# Side-chain swaps in a minibinder against a PIN domain-containing protein

The target is a PIN domain-containing protein from Cyanobacteriota.

Target sequence: MTATSKTYFLDSNIWLYALLKNRQPTPEDFHKAQVSNDLIDAPGVVISIQVVNEVCVNLTKKARFNESQVQSLIQDFYNGCRVIASDQALLTLASETRDRYSLSFWDGLIVAAALTANVATLYSEDMQNNLRVFDQLTITNPFL

Starting minibinder sequence: MNVLELLERYEEKGYVAYYRARLEARREGYSPEAVKRIQDAYFMPPEVALAYLKRVLEEDERRR

Every structure and every change in binding described here is computed by a model, and none is measured.

## Where the binder's first helix meets the target

In what direction, if any, does Lys13Glu in the starting binder move predicted binding?

Sharply upward, and this variant becomes the running best. Binder Lys13 rests against target Phe65, whereas the glutamate lies against target Gln69. Hydrogen bonds also appear elsewhere: from the backbone of binder Glu12 to target Gln69, from binder Gln39 to target Asp41, and from binder Tyr42 to the backbone of target Ala18. The spread of these changes suggests that the shorter, acidic side chain helps the whole binder settle into place.

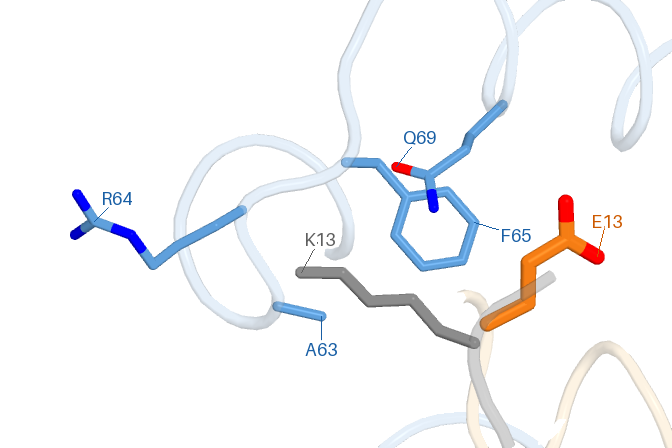
Lys13Glu near target Phe65 and Gln69, with the old side chain in gray, the new one in orange and target residues in blue. In every panel, a dashed line is a polar contact in that particular model; only those that persist from model to model count as bonds in the text.

Suppose the next round introduces Glu13Leu. What happens to binding?

Predicted binding falls steeply, so Glu13 stays. Leucine only grazes target Gln69, and the hydrogen bonds from binder Gln39 and Tyr42 to target Asp41 and Ala18 disappear. New contacts, including a hydrogen bond from binder Arg20 to target Ser72, do not compensate. A hydrocarbon side chain is probably a poorer neighbor than glutamate for the polar Gln69.

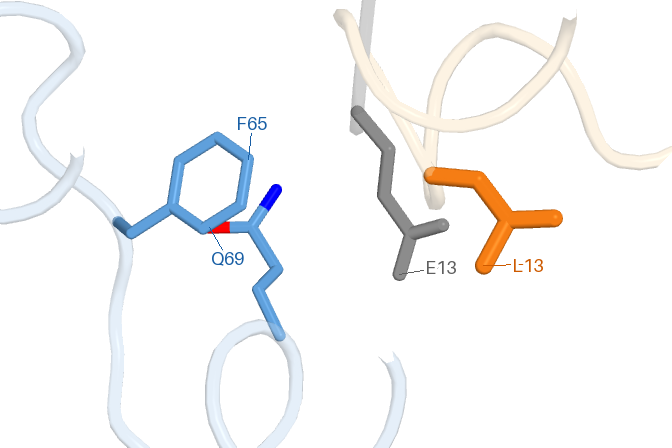
Glu13Leu beside target Phe65 and Gln69.

Is Glu13Val tolerated without loss of affinity?

No, much of the predicted affinity is lost, and Glu13 is kept. The short, branched valine hardly reaches target Phe65 or Gln69, and binder Gln39 again loses its hydrogen bond to target Asp41. With lysine, leucine and valine all well behind glutamate, this position seems to reward a combination of reach and negative charge, although no salt bridge accounts for that preference.

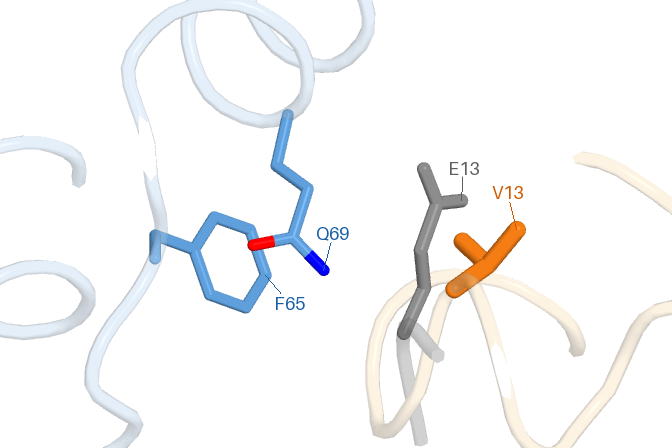
Glu13Val beside target Phe65 and Gln69.

## The second helix and its flanking contacts

True or false: the variant with both Arg20Asn and Phe43Leu is predicted to bind less tightly than the running best.

True, by a wide margin, and neither swap is kept. In the running best, binder Arg20 forms a salt bridge with target Asp76, while binder Phe43, on the third helix, leans on target Phe30. Asparagine gives up the charge and reach, and leucine gives up the aromatic ring. The model cannot place this variant reliably, and either swap, or both, could be responsible.

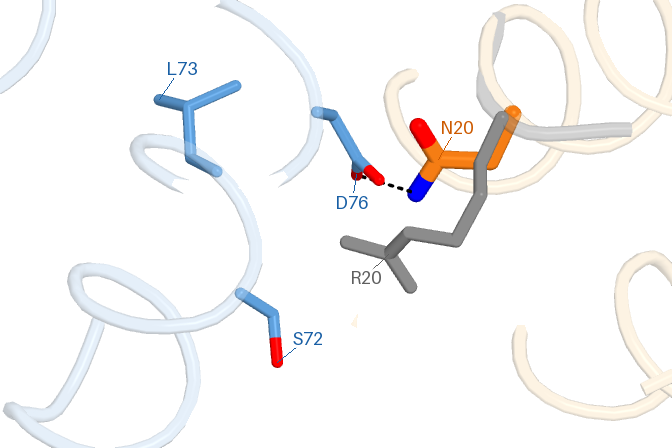
Arg20Asn with target Ser72, Leu73 and Asp76.

Which way, if at all, does Arg22Gln shift predicted binding?

Far downward, so Arg22 remains. This binder arginine donates a hydrogen bond to target Asn37 and lies along target Asp41, with which it forms a salt bridge. Glutamine can make hydrogen bonds too, but it is shorter and neutral. No dependable bound structure emerges, so the loss of the charge pair is a likely cause inferred from the chemistry.

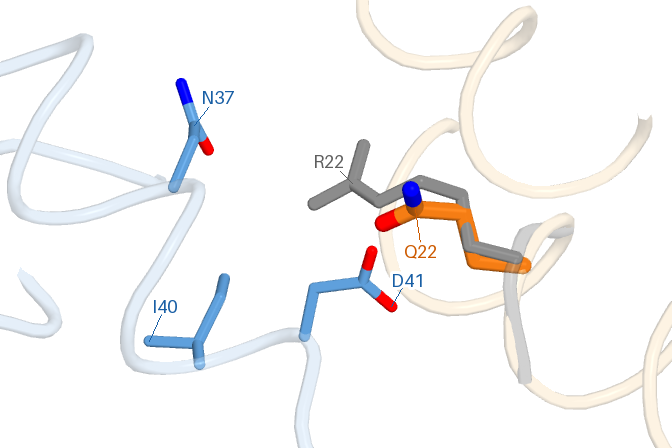
Arg22Gln with target Asn37, Ile40 and Asp41.

If Tyr19Phe goes into the binder, what happens to binding?

It is predicted to drop heavily, and the swap is set aside. Binder Tyr19 sits among target Trp15, Leu19, Ile40 and Asp76, a mostly hydrophobic pocket with an acidic edge. Phenylalanine keeps the ring and removes only the hydroxyl, yet the binder's placement becomes uncertain. The pocket may prefer a larger ring system or one bearing a polar group, but the tyrosine shows no hydrogen bond that would explain so large an effect.

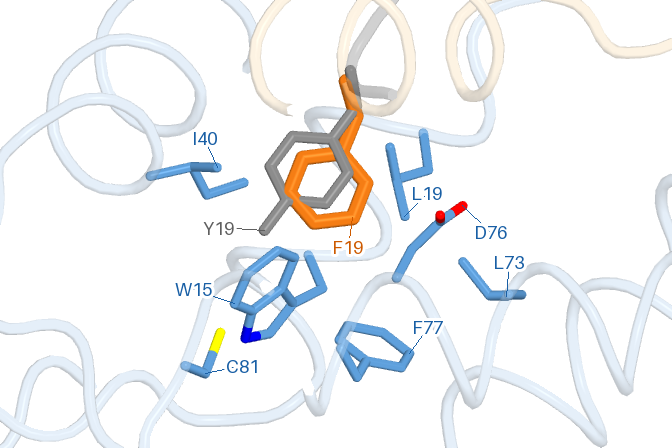
Tyr19Phe among target residues including Trp15, Leu19, Ile40 and Asp76.

Can the binder take Lys36Thr without losing affinity?

No, computed affinity is much lower, and Lys36 stays. From the binder's third helix, this lysine makes a salt bridge with target Asp38. Threonine is short and uncharged, and its branching close to the backbone suits a helix less well. Either property could matter, but the variant's modelled position is too uncertain to tell.

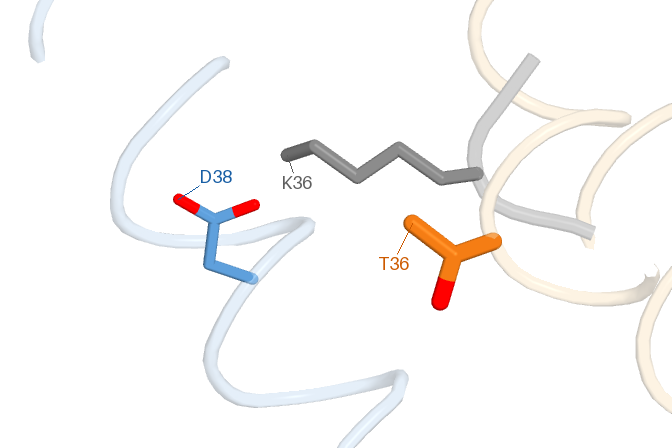
Lys36Thr opposite target Asp38.

True or false: the Glu12Leu variant is expected to hold the target less tightly than the running best does.

True, far less tightly, and the running best stands. Binder Glu12, on the first helix, bonds to target Gln69 through its backbone, which leucine could in principle do as well. Even so, the model finds no convincing way to seat the variant. The contacts do not explain this result.

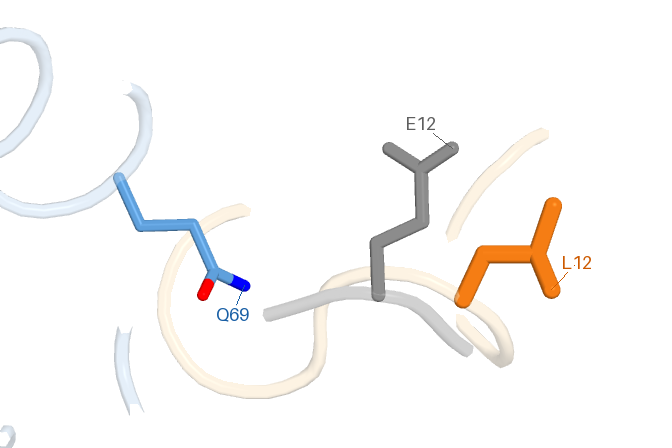
Glu12Leu next to target Gln69.

In what direction, if any, does Arg22Ala move predicted binding?

Steeply downward, so the arginine is retained. Alanine's methyl group can supply neither the hydrogen bond to target Asn37 nor the salt bridge to target Asp41, and no trustworthy complex results. Because alanine is generally comfortable in a helix, missing interactions are a likelier cause than damage to the fold.

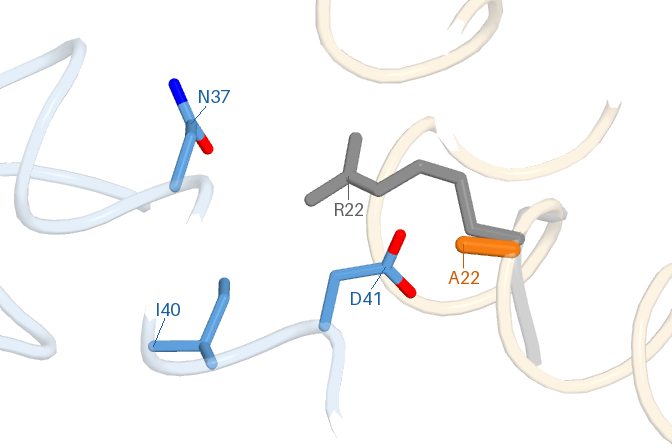
Arg22Ala with target Asn37, Ile40 and Asp41.

Say the swap is Arg22Lys instead. What happens to binding?

Predicted binding decreases, though less severely than with glutamine or alanine, and Arg22 stays. Lysine preserves the packing and salt bridge with target Asp41 but lacks the hydrogen bond to target Asn37. Binder Gln39 also loses its bond to that aspartate. Positive charge appears to do much of the work here, while arginine's broad guanidinium group can serve both target residues at once.

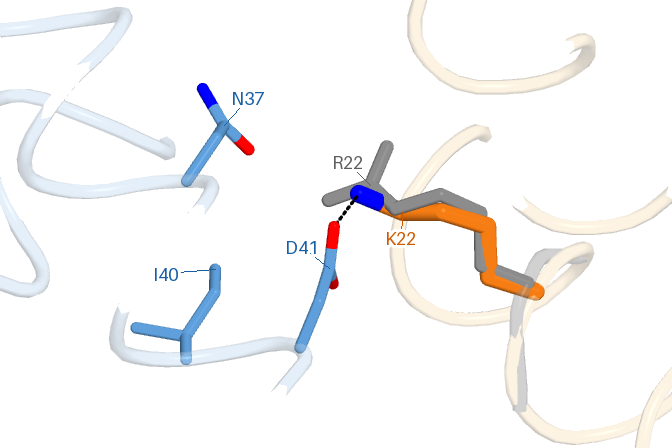
Arg22Lys with target Asn37, Ile40 and Asp41.

## The target's hydrophobic pocket and its rim

Are Tyr15Arg and Tyr19Trp, made together, tolerated without loss of affinity?

Yes, predicted affinity even improves, and both swaps enter the running best. Binder Arg15 keeps the tyrosine's contacts with target Leu19 and Lys21, touches target Ala18 and adds a hydrogen bond to the backbone of target Tyr17. Binder Trp19 retains the old pocket contacts and extends to target Phe77. The gain comes although binder Gln39 and Tyr42 lose hydrogen bonds. A fuller pocket and a new bond at its rim are both plausible reasons, and this round cannot separate them.

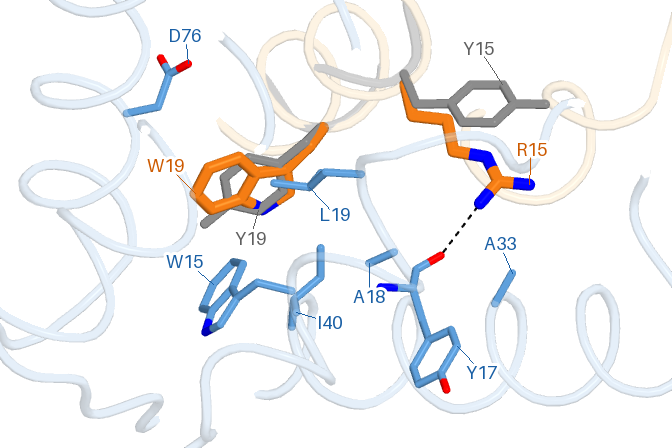
Tyr19Trp and Tyr15Arg among target residues including Trp15, Tyr17, Leu19, Ile40 and Asp76.

## The polar patch at target Asn37, Asp38 and Asp41

True or false: the Tyr42Gln variant is predicted to bind less tightly than the running best.

False; it binds far more tightly in the model and becomes the running best. By this stage, binder Tyr42 only brushes target Lys21. Glutamine instead makes a hydrogen bond to target Asn37. Nearby, binder Gln39 gains hydrogen bonds to the backbone of that asparagine and to target Asp41, while binder Trp19 reaches target Cys81. Trading a bulky, underused ring for a slimmer amide probably lets the neighboring side chains fit more closely.

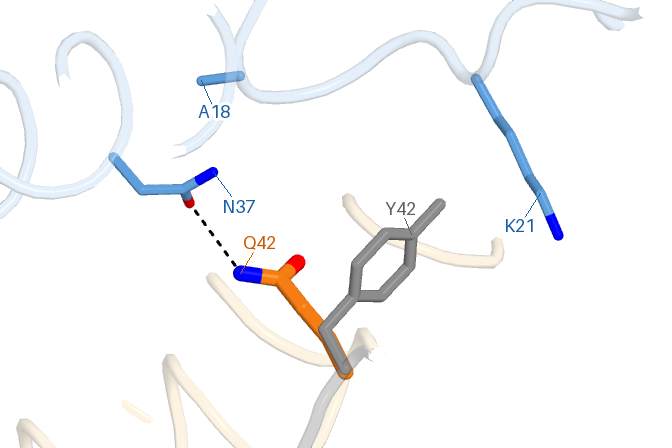
Tyr42Gln with target Ala18, Lys21 and Asn37.

Which way, if at all, do Arg22Ala and Gln42Glu together move predicted binding?

A long way down, and neither is carried forward. Binder Arg22 and Gln42 both hydrogen-bond to target Asn37, and the arginine also pairs with target Asp41. The swaps remove a positive charge and add a negative one near an acidic surface, and the model cannot settle on a bound arrangement. Arg22Ala is very costly alone in an earlier round, so this pair reveals little about Gln42Glu.

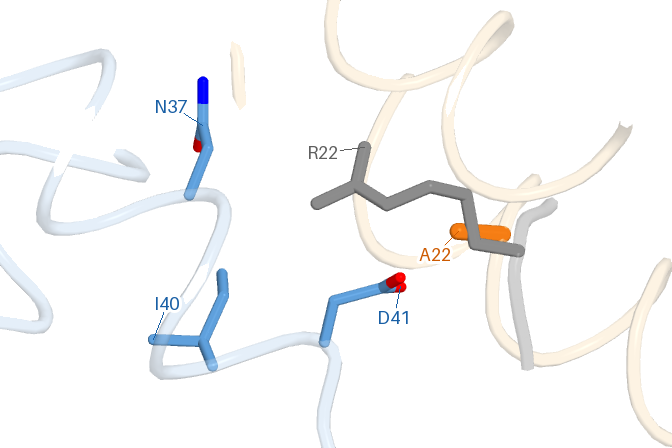
Arg22Ala facing target Asn37, Ile40 and Asp41.

Suppose Gln42Glu is introduced by itself. What happens to binding?

Predicted binding decreases, so Gln42 stays. Glutamate still hydrogen-bonds to target Asn37, but packing shifts elsewhere: binder Glu13, Trp19 and Leu23 lose touch with target Phe65, Cys81 and Gly80, respectively. Gains such as binder Val16 meeting target Leu73 do not make up the difference. Since the two side chains have nearly the same shape, the likely problem is negative charge near target Asp38 and Asp41.

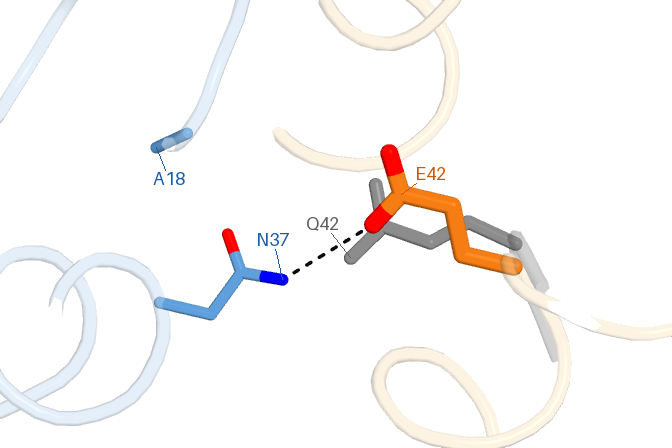
Gln42Glu with target Ala18 and Asn37.

Does the binder tolerate Arg22Ile together with Gln39Gly without losing affinity?

No, the predicted loss is large, and both swaps are dropped. Isoleucine still touches target Asp41 but offers no salt bridge to it and no hydrogen bond to target Asn37. Glycine erases the hydrogen bonds from binder Gln39 to target Asn37, Asp38 and Asp41, and may loosen the helix. Binder Asp40 also ends up close to the like-charged target Asp38. Both swaps strip polar contacts from the same patch, so their shares of the loss are unknown.

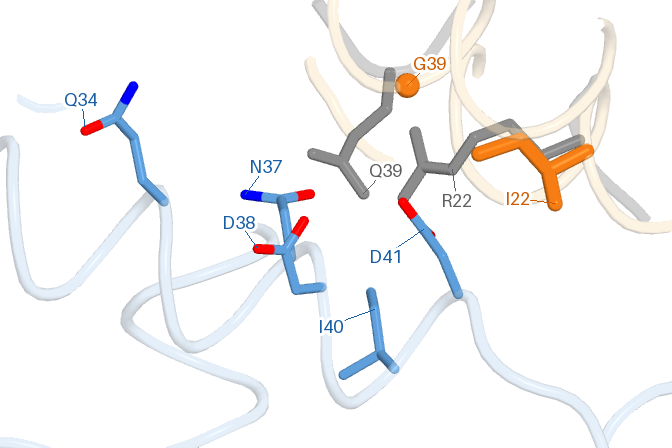
Gln39Gly and Arg22Ile with target Gln34, Asn37, Asp38, Ile40 and Asp41.

True or false: the Gln39Arg variant is expected to bind less tightly than the running best.

False; predicted binding is roughly equal, and the running best keeps Gln39. Arginine replaces glutamine's hydrogen bonds with salt bridges to target Asp38 and Asp41, and still lies against target Asn37. Binder Phe43 picks up a contact with target Gln34, but binder Lys36 loses its own salt bridge to target Asp38. The gains and losses appear to cancel, perhaps because the arginine takes over a partner that is already engaged.

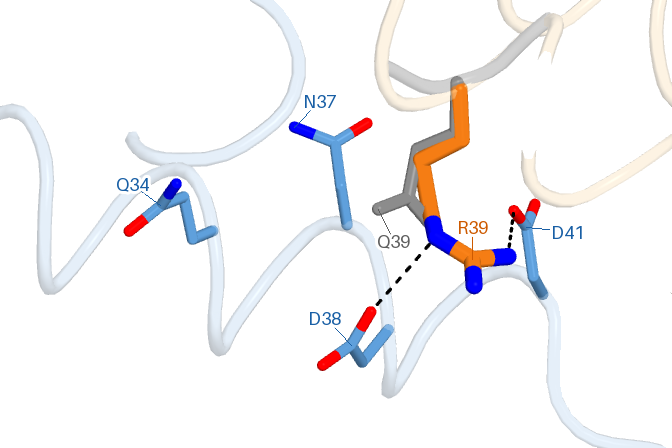
Gln39Arg with target Gln34, Asn37, Asp38 and Asp41.

## The interface as a whole

The best design overall carries Lys13Glu, Tyr15Arg, Tyr19Trp and Tyr42Gln. It is predicted to bind far better than the starting design, and its interface is modelled with confidence.

Final sequence: MNVLELLERYEEEGRVAYWRARLEARREGYSPEAVKRIQDAQFMPPEVALAYLKRVLEEDERRR

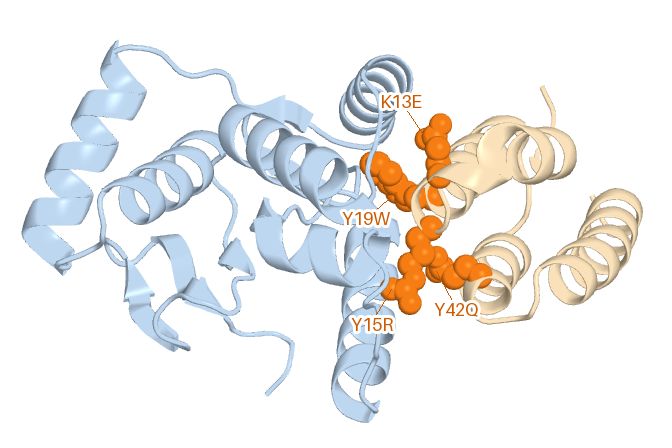
The final complex, with the target in pale blue, the binder in pale orange and the side chains that differ from the start as orange spheres.

What does this target want from a binder?

The predictions favor a large aromatic side chain at binder position 19, in the pocket around target Trp15, Leu19, Ile40 and Phe77. Tryptophan does best there, with the caveat that it is tested only alongside binder Arg15. Binder Val16, Leu23 and Phe43 supply further packing.

They also favor positive charges opposite the target's aspartates: binder Arg20 for Asp76, Lys36 for Asp38, and Arg22 and Arg26 for Asp41. The evidence is strongest at position 22, where even lysine falls short. Near target Asn37, neutral glutamine is preferred at binder position 42, while position 39 accepts glutamine or arginine. On the first helix, glutamate is favored at positions 12 and 13.

The changes to avoid, according to the predictions, are aliphatic replacements for those glutamates, phenylalanine at position 19, a negative charge at position 42, and short or neutral side chains in place of those that form the salt bridges.